Substitutions in a nanobody against a Tissierella Se/S carrier-like protein

The starting design was a nanobody modelled against a putative Se/S carrier protein-like domain-containing protein from Tissierella. Its CDR3 lay across the target's strands and the start of a helix, CDR2 rested further along that helix, and framework residues reached the C-terminal strand.

Target sequence: MNKEVYGVATYKSTHHTIQAEGVFKEKGINFRTIPTPREITVSCGLAIIFPIDDLPKVEEIIDSNEINIDSIYKYTKNGSNNKAEKLR

Starting nanobody: QVQLVESGGGLVQAGGSLRLSCTASGYTSGITLMAWYRQAPGKERELVAAITREGTAYYADSVKGRFTISRDNTKNTVSLQMDSLKPEDTAVYYCNALTRSGSIYSYYEFWGQGTQVTVSS

Predicted starting complex, target first:
Amino acid sequence: MNKEVYGVATYKSTHHTIQAEGVFKEKGINFRTIPTPREITVSCGLAIIFPIDDLPKVEEIIDSNEINIDSIYKYTKNGSNNKAEKLR
Amino acid sequence: QVQLVESGGGLVQAGGSLRLSCTASGYTSGITLMAWYRQAPGKERELVAAITREGTAYYADSVKGRFTISRDNTKNTVSLQMDSLKPEDTAVYYCNALTRSGSIYSYYEFWGQGTQVTVSS
Repeated sequence: MNKEVYGVATYKSTHHTIQAEGVFKEKGINFRTIPTPREITVSCGLAIIFPIDDLPKVEEIIDSNEINIDSIYKYTKNGSNNKAEKLR
Repeated sequence: QVQLVESGGGLVQAGGSLRLSCTASGYTSGITLMAWYRQAPGKERELVAAITREGTAYYADSVKGRFTISRDNTKNTVSLQMDSLKPEDTAVYYCNALTRSGSIYSYYEFWGQGTQVTVSS
């Protein structure tokens, strides 16, 4: 059964999202800024989607205090059923 | 498709160690990220550790410094060395693998059947 799985990083403000775009670009991580998925509650309206394979790299960036992230989700699309699993 | 088989679970006293192993078979050349999740009764499943094909690892805060994930790409095996175990680590541990599904942002996901880890005080 095909399920699409994405990494989604959320932020408390648009300012933090813009800062994170710069860092992801500098680190060579492919990303897109998207409207925050509906399944993710309380967050600013912009999030960053990234390849889930890069989760360890993103965690290293967070641990070095280079970005001010709110949460990271594993976002699964399964037909009409979407699920956001909070990872941190 | 990809099949995942876990082993190494069991009963251990607090402070003890266990090593979990997971072997992948089937379409293994496409596997990118491998991971361990766990689920305790009545709780949501949580990511414990993940490792890329290149060997870069992620750990949940609750296990950092105590657990070590490792991967052997030639044997298609991922292992979780669990040291300084606590009763709170008691759970069914599941192996997880992802293969790319056409874009860099999407993946097919595969799960093992799980192995029980019980840590007694």

Numbering is sequential along each chain, with no antibody scheme. In CDR3, Y105 sat among target Y6, F31, R32 and I49 to P51, while Y107 covered target V5 and P51 to D53. Binder T32, R100 and Y107 all made polar contacts with target D53, and Y58 in CDR2 lay against the helix. Every structure here, and every gain, loss or tie, is a computational estimate rather than a measurement. Each step was compared with the baseline, meaning the best design up to that point.

Step 1, S106G/Y108P, underperformed the starting design by a wide margin in silico. These CDR3 residues had flanked Y107, with S106 against target E4 and Y6, and Y108 against target N2. The variant could not be placed reliably. Glycine loosens a backbone and proline restricts it, so either may have disturbed the loop.

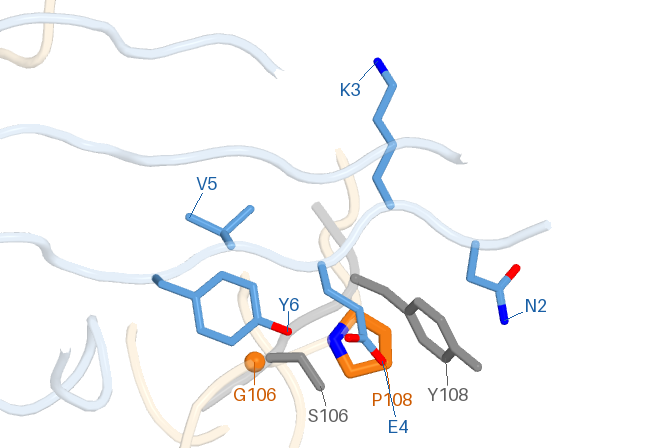
S106G/Y108P beside target N2 to Y6, with old side chains gray, new ones orange and target residues blue. Here and below, any dashes link polar atoms that lie close in one sampled model; the text follows the consensus of the predictions, so the two can differ.

Step 2 tried L33S/Y105Q, which also underperformed heavily. S33 in CDR1 gained a hydrogen bond to target D53. Q105 still touched target Y6, F50 and P51 but lost the tyrosine's packing on F31, R32 and I49, and binder R100 lost its salt bridge to target D53. Glutamine probably covered this broad patch less well than a ring.

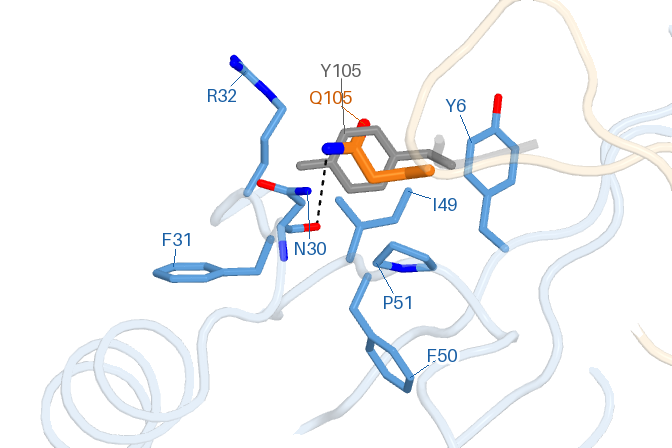
Y105Q among target Y6, N30 to R32 and I49 to P51.

In step 3, R100K/I104W came out about level with the baseline and was not kept. K100 gave up the salt bridge to target D53, while W104 extended its packing from target N30 and P51 to F31 and R32. Binder Y105 lost contact with target F50 and P51, so gains and losses in CDR3 may have cancelled.

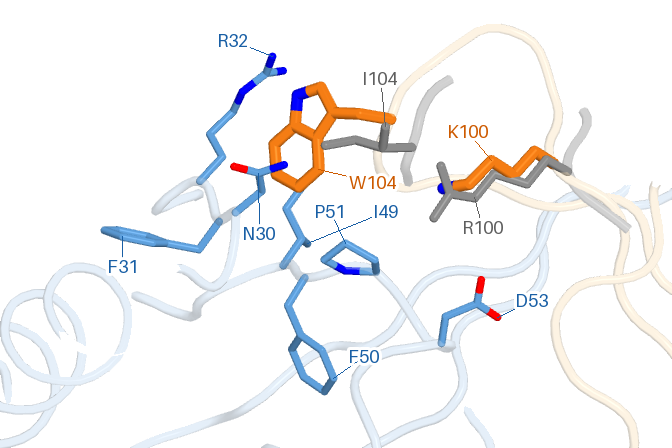
R100K/I104W near target N30 to R32, P51 and D53.

Step 4, T52S/E109V, outperformed the baseline in silico and replaced it. Both positions actually lost contact. S52 in CDR2 only grazed target P56, and V109 in CDR3 gave up packing on target V5 and a salt bridge to target K74. Elsewhere, binder Y107 gained a hydrogen bond to the target I52 backbone, and binder D61 no longer sat near the like charge of target E59. Those shifts may have helped, but neither substitution could be credited alone.

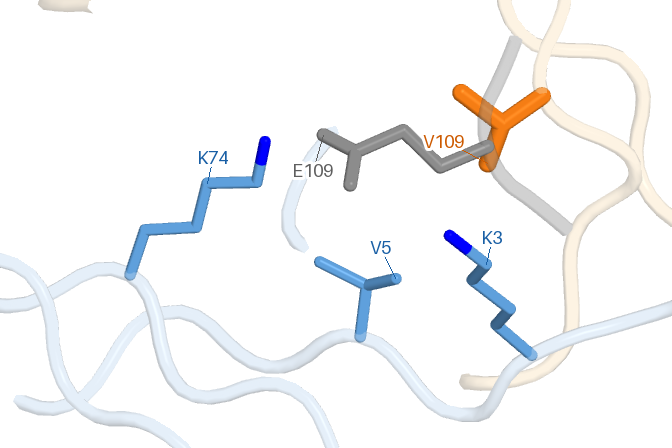
E109V beside target K3, V5 and K74.

With L33V/Y107M, step 5 underperformed the new baseline severely. L33 had rested on target D53 and P56. Y107 had packed against target V5, I52 and D53, hydrogen bonded to the latter two, and paired its backbone with target K3. No dependable pose emerged, plausibly because methionine offers neither the ring nor the hydroxyl.

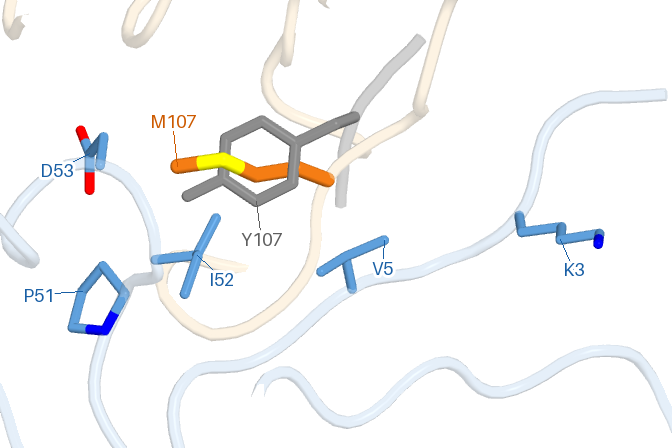
Y107M with target K3, V5 and P51 to D53.

Step 6 introduced T32I/L98P and greatly underperformed, leaving the binder's placement uncertain. Isoleucine removed the CDR1 hydroxyl at a position that had hydrogen bonded to target D53. L98 had only brushed target I52, so any harm from proline more likely came through the backbone at the base of CDR3.

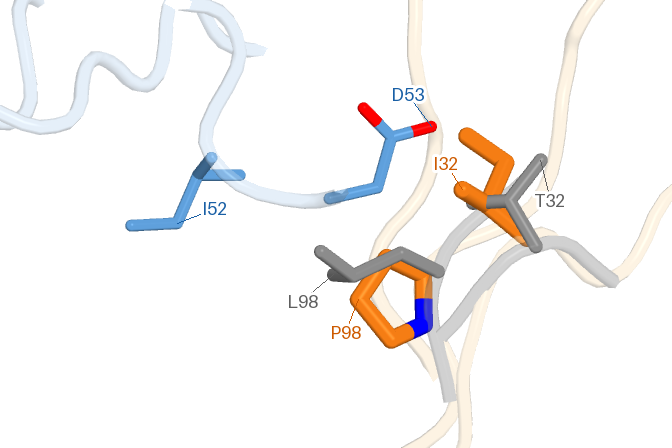
T32I/L98P overlaid on the earlier design's pose, near target I52 and D53.

S106F/Y107K, in step 7, underperformed by a large margin. F106 traded a hydrogen bond to target N2 for packing along N2 to E4. K107 formed a salt bridge with target D53 but lost the tyrosine's hydrogen bonds to I52 and D53 and its packing on V5. Binder R100 lost its own bridge to that aspartate, so the new charge pair apparently only replaced an existing one.

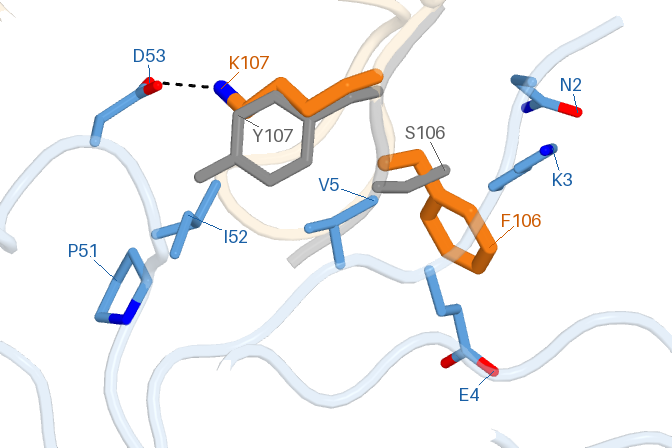
S106F/Y107K against target N2 to V5 and P51 to D53.

Step 8 made Y58I/S101Y, and the variant strongly underperformed in silico. Y58 had spanned target L55, P56 and E59 and hydrogen bonded to the target L87 backbone, while S101 in CDR3 had hydrogen bonded to target N2. With no trustworthy pose to inspect, either the lost ring or the added bulk could have been responsible.

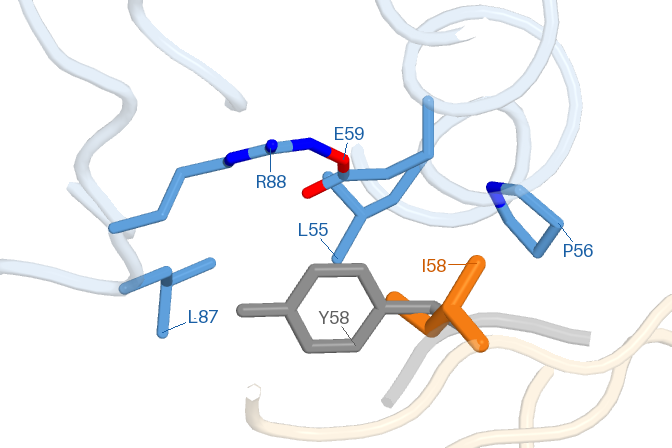
Y58I near target L55, P56, E59, L87 and R88.

In step 9, T56W/V109D underperformed the baseline. W56 in CDR2 kept contact with target P56 and added E60, and D109 formed a salt bridge with target K3. Both looked like gains, so the contacts did not explain the result.

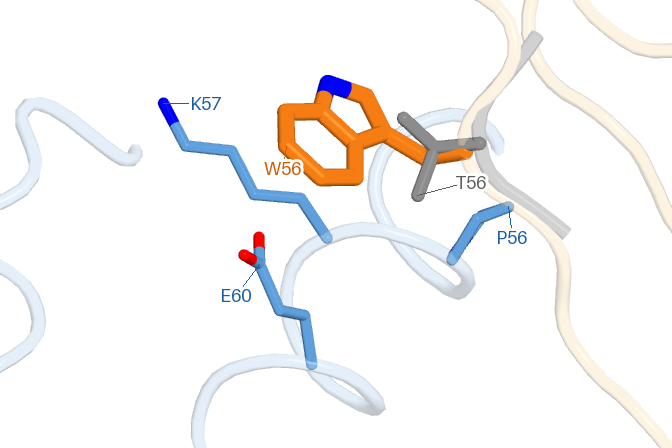
T56W beside target P56, K57 and E60.

Step 10, L98P/Y108L, underperformed badly. Y108 had lain against target M1 and N2, and L98 at the edge of target I52, but the variant had no reliable placement. The resemblance to step 6 cast suspicion on proline at 98, although it came with another substitution each time.

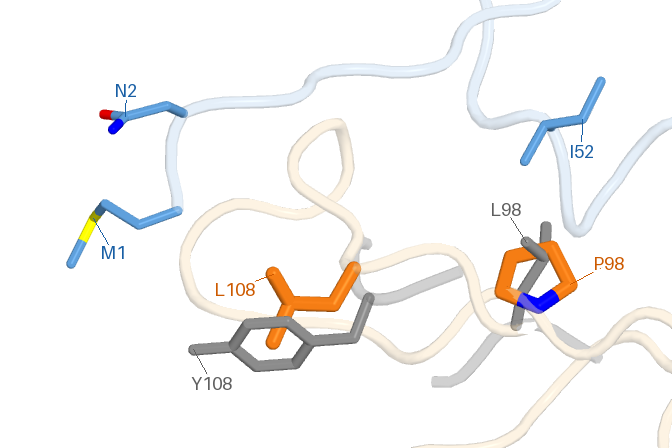
L98P/Y108L with target M1, N2 and I52.

Step 11 combined T32V/V109E, outperformed the baseline in silico and was carried forward. Valine, similar in shape to threonine, kept the packing on target D53 without the hydrogen bond. The restored E109 formed salt bridges with both target K3 and K74, whereas the shorter aspartate in step 9 had bridged only K3. That reach may have helped, but step 4 had improved while removing this glutamate, so V32 may also have mattered.

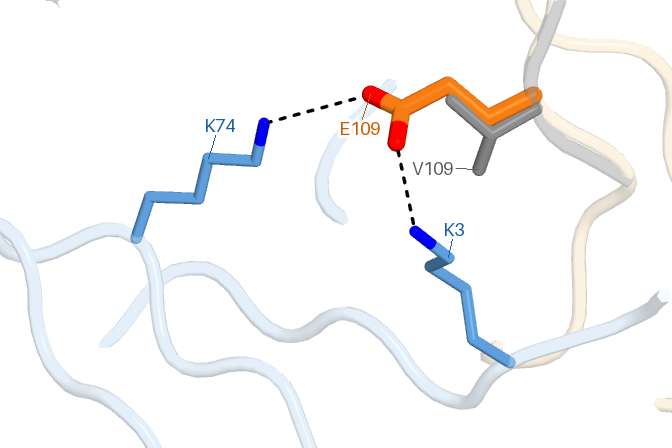
V109E with target K3 and K74.

L33F/Y58G underperformed that baseline in step 12. F33 packed on target I52 and K74 instead of D53 and P56. G58 lost the ring's contacts with the target helix and its hydrogen bond to target L87, and binder K64 lost a salt bridge to target E59. Uncovering the helix was a likely cost.

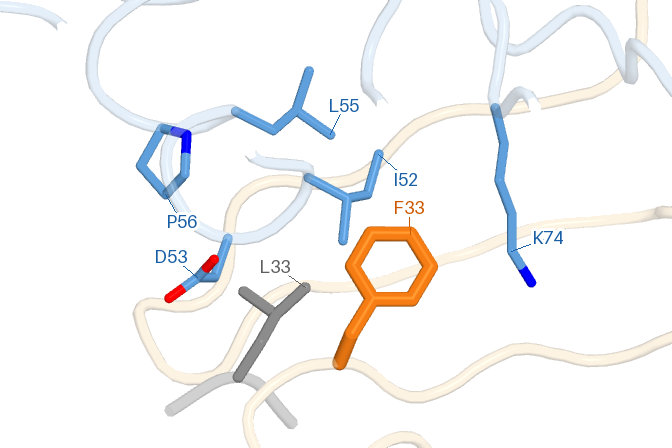
L33F among target I52, D53, L55, P56 and K74.

Step 13 tested V32T/L98S, which underperformed sharply. T32 still packed on target D53, while S98 made no consistent contact. Further along CDR3, Y107 lost its hydrogen bonds to the target I52 and D53 backbone, and E109 lost its bridge to target K3. Since earlier baselines had tolerated T32, this suggested that L98 supported the loop despite hardly touching the target.

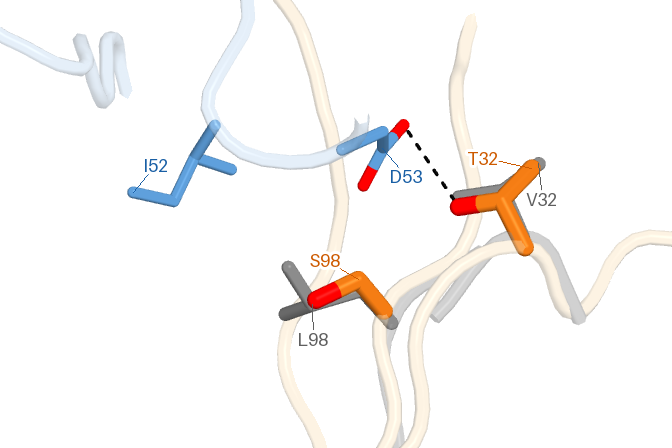
V32T/L98S near target I52 and D53.

In step 14, T56K/Y105I underperformed by a long way. T56 had touched target P56 and E60, and Y105 had packed on target Y6 and I49 to P51 while pairing its backbone with target V5. The variant's pose was unresolved. As in step 2, losing the ring at 105 was a plausible cause, though not an isolated one.

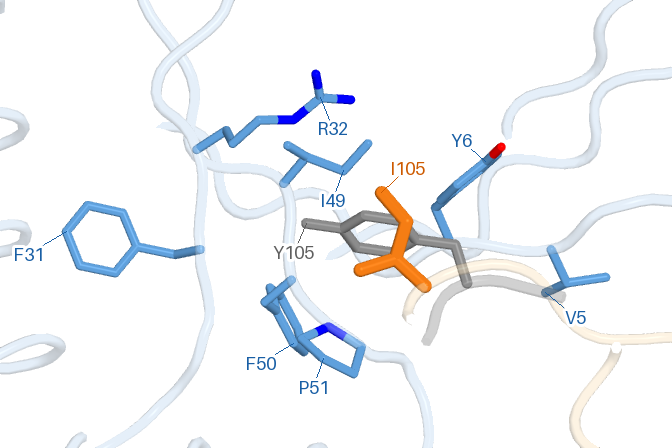
Y105I among target V5, Y6, F31, R32 and I49 to P51.

Step 15, V32R/Y107W, underperformed in silico. R32 gained a salt bridge to target D53 as binder R100 lost its own, echoing step 7. W107 packed on target V5 and P51 to D53, but lacked the tyrosine's hydrogen bonds to I52 and D53, and its backbone paired with target V5 instead of K3. Aromatic bulk alone seemed unable to reproduce the tyrosine's fit.

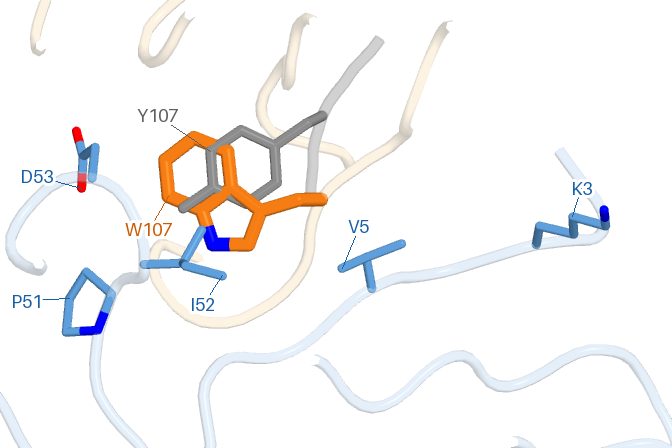
Y107W beside target K3, V5 and P51 to D53.

With S52T/Y58F, step 16 outperformed the baseline in silico and was kept. The restored T52 packed on target L55 and P56. F58 gave up the hydrogen bond to target L87 and contact with P56, packing instead on target L55, E59, L87 and R88. Binder Y37 gained contacts with target E85 and binder E54 with target P56, while binder L33 and L47 lost some packing. This side of the interface appeared to have resettled, with the credit belonging to the pair.

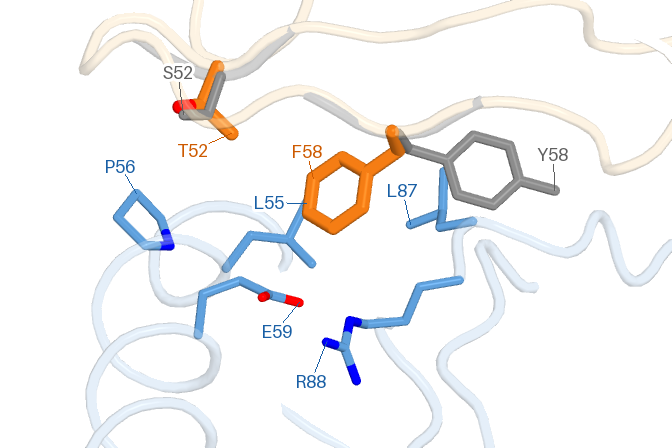
S52T/Y58F near target L55, P56, E59, L87 and R88, with the earlier binder overlaid on the variant's pose.

The step 16 design was the best overall. It far outperformed the start in silico and had a confidently predicted interface. Because positions 52 and 109 had reverted, its net substitutions were just T32V/Y58F.

Final nanobody: QVQLVESGGGLVQAGGSLRLSCTASGYTSGIVLMAWYRQAPGKERELVAAITREGTAFYADSVKGRFTISRDNTKNTVSLQMDSLKPEDTAVYYCNALTRSGSIYSYYEFWGQGTQVTVSS

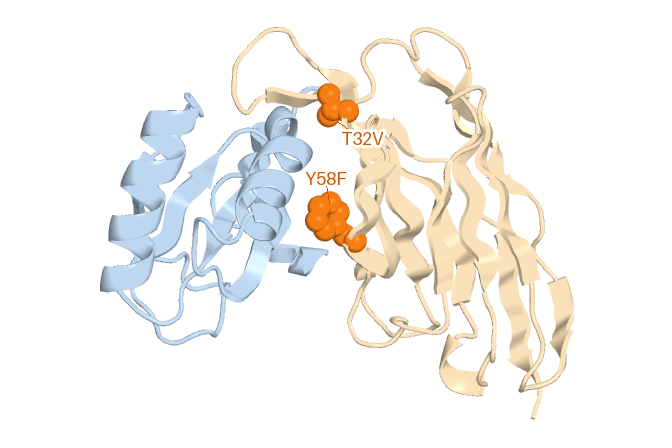
The final complex, with the target pale blue, the binder pale orange and side chains that differ from the start as orange spheres.

For this target, the predictions favored a CDR3 that paired its backbone with the target's first strand and presented two tyrosines: Y105 over target Y6, F50 and P51, and Y107 packing and hydrogen bonding at target I52 and D53. Around them, the best model had R100 facing target D53, E109 reaching target K3 and K74, and S106 and Y108 at the target's N-terminus, although the charge at 109 was not indispensable. Along the helix, the favored combination was a small valine at binder position 32, threonine at 52 and 56, and an aromatic ring at 58 that did not need a hydroxyl.

The predictions disfavored variants that put proline or glycine at the tested CDR3 positions, replaced L98 or L33, exchanged either central tyrosine, or removed the ring at 58. Extra positive residues near target D53 came with the loss of the existing salt bridge. Since substitutions always came in pairs, these preferences for individual positions remain inferences.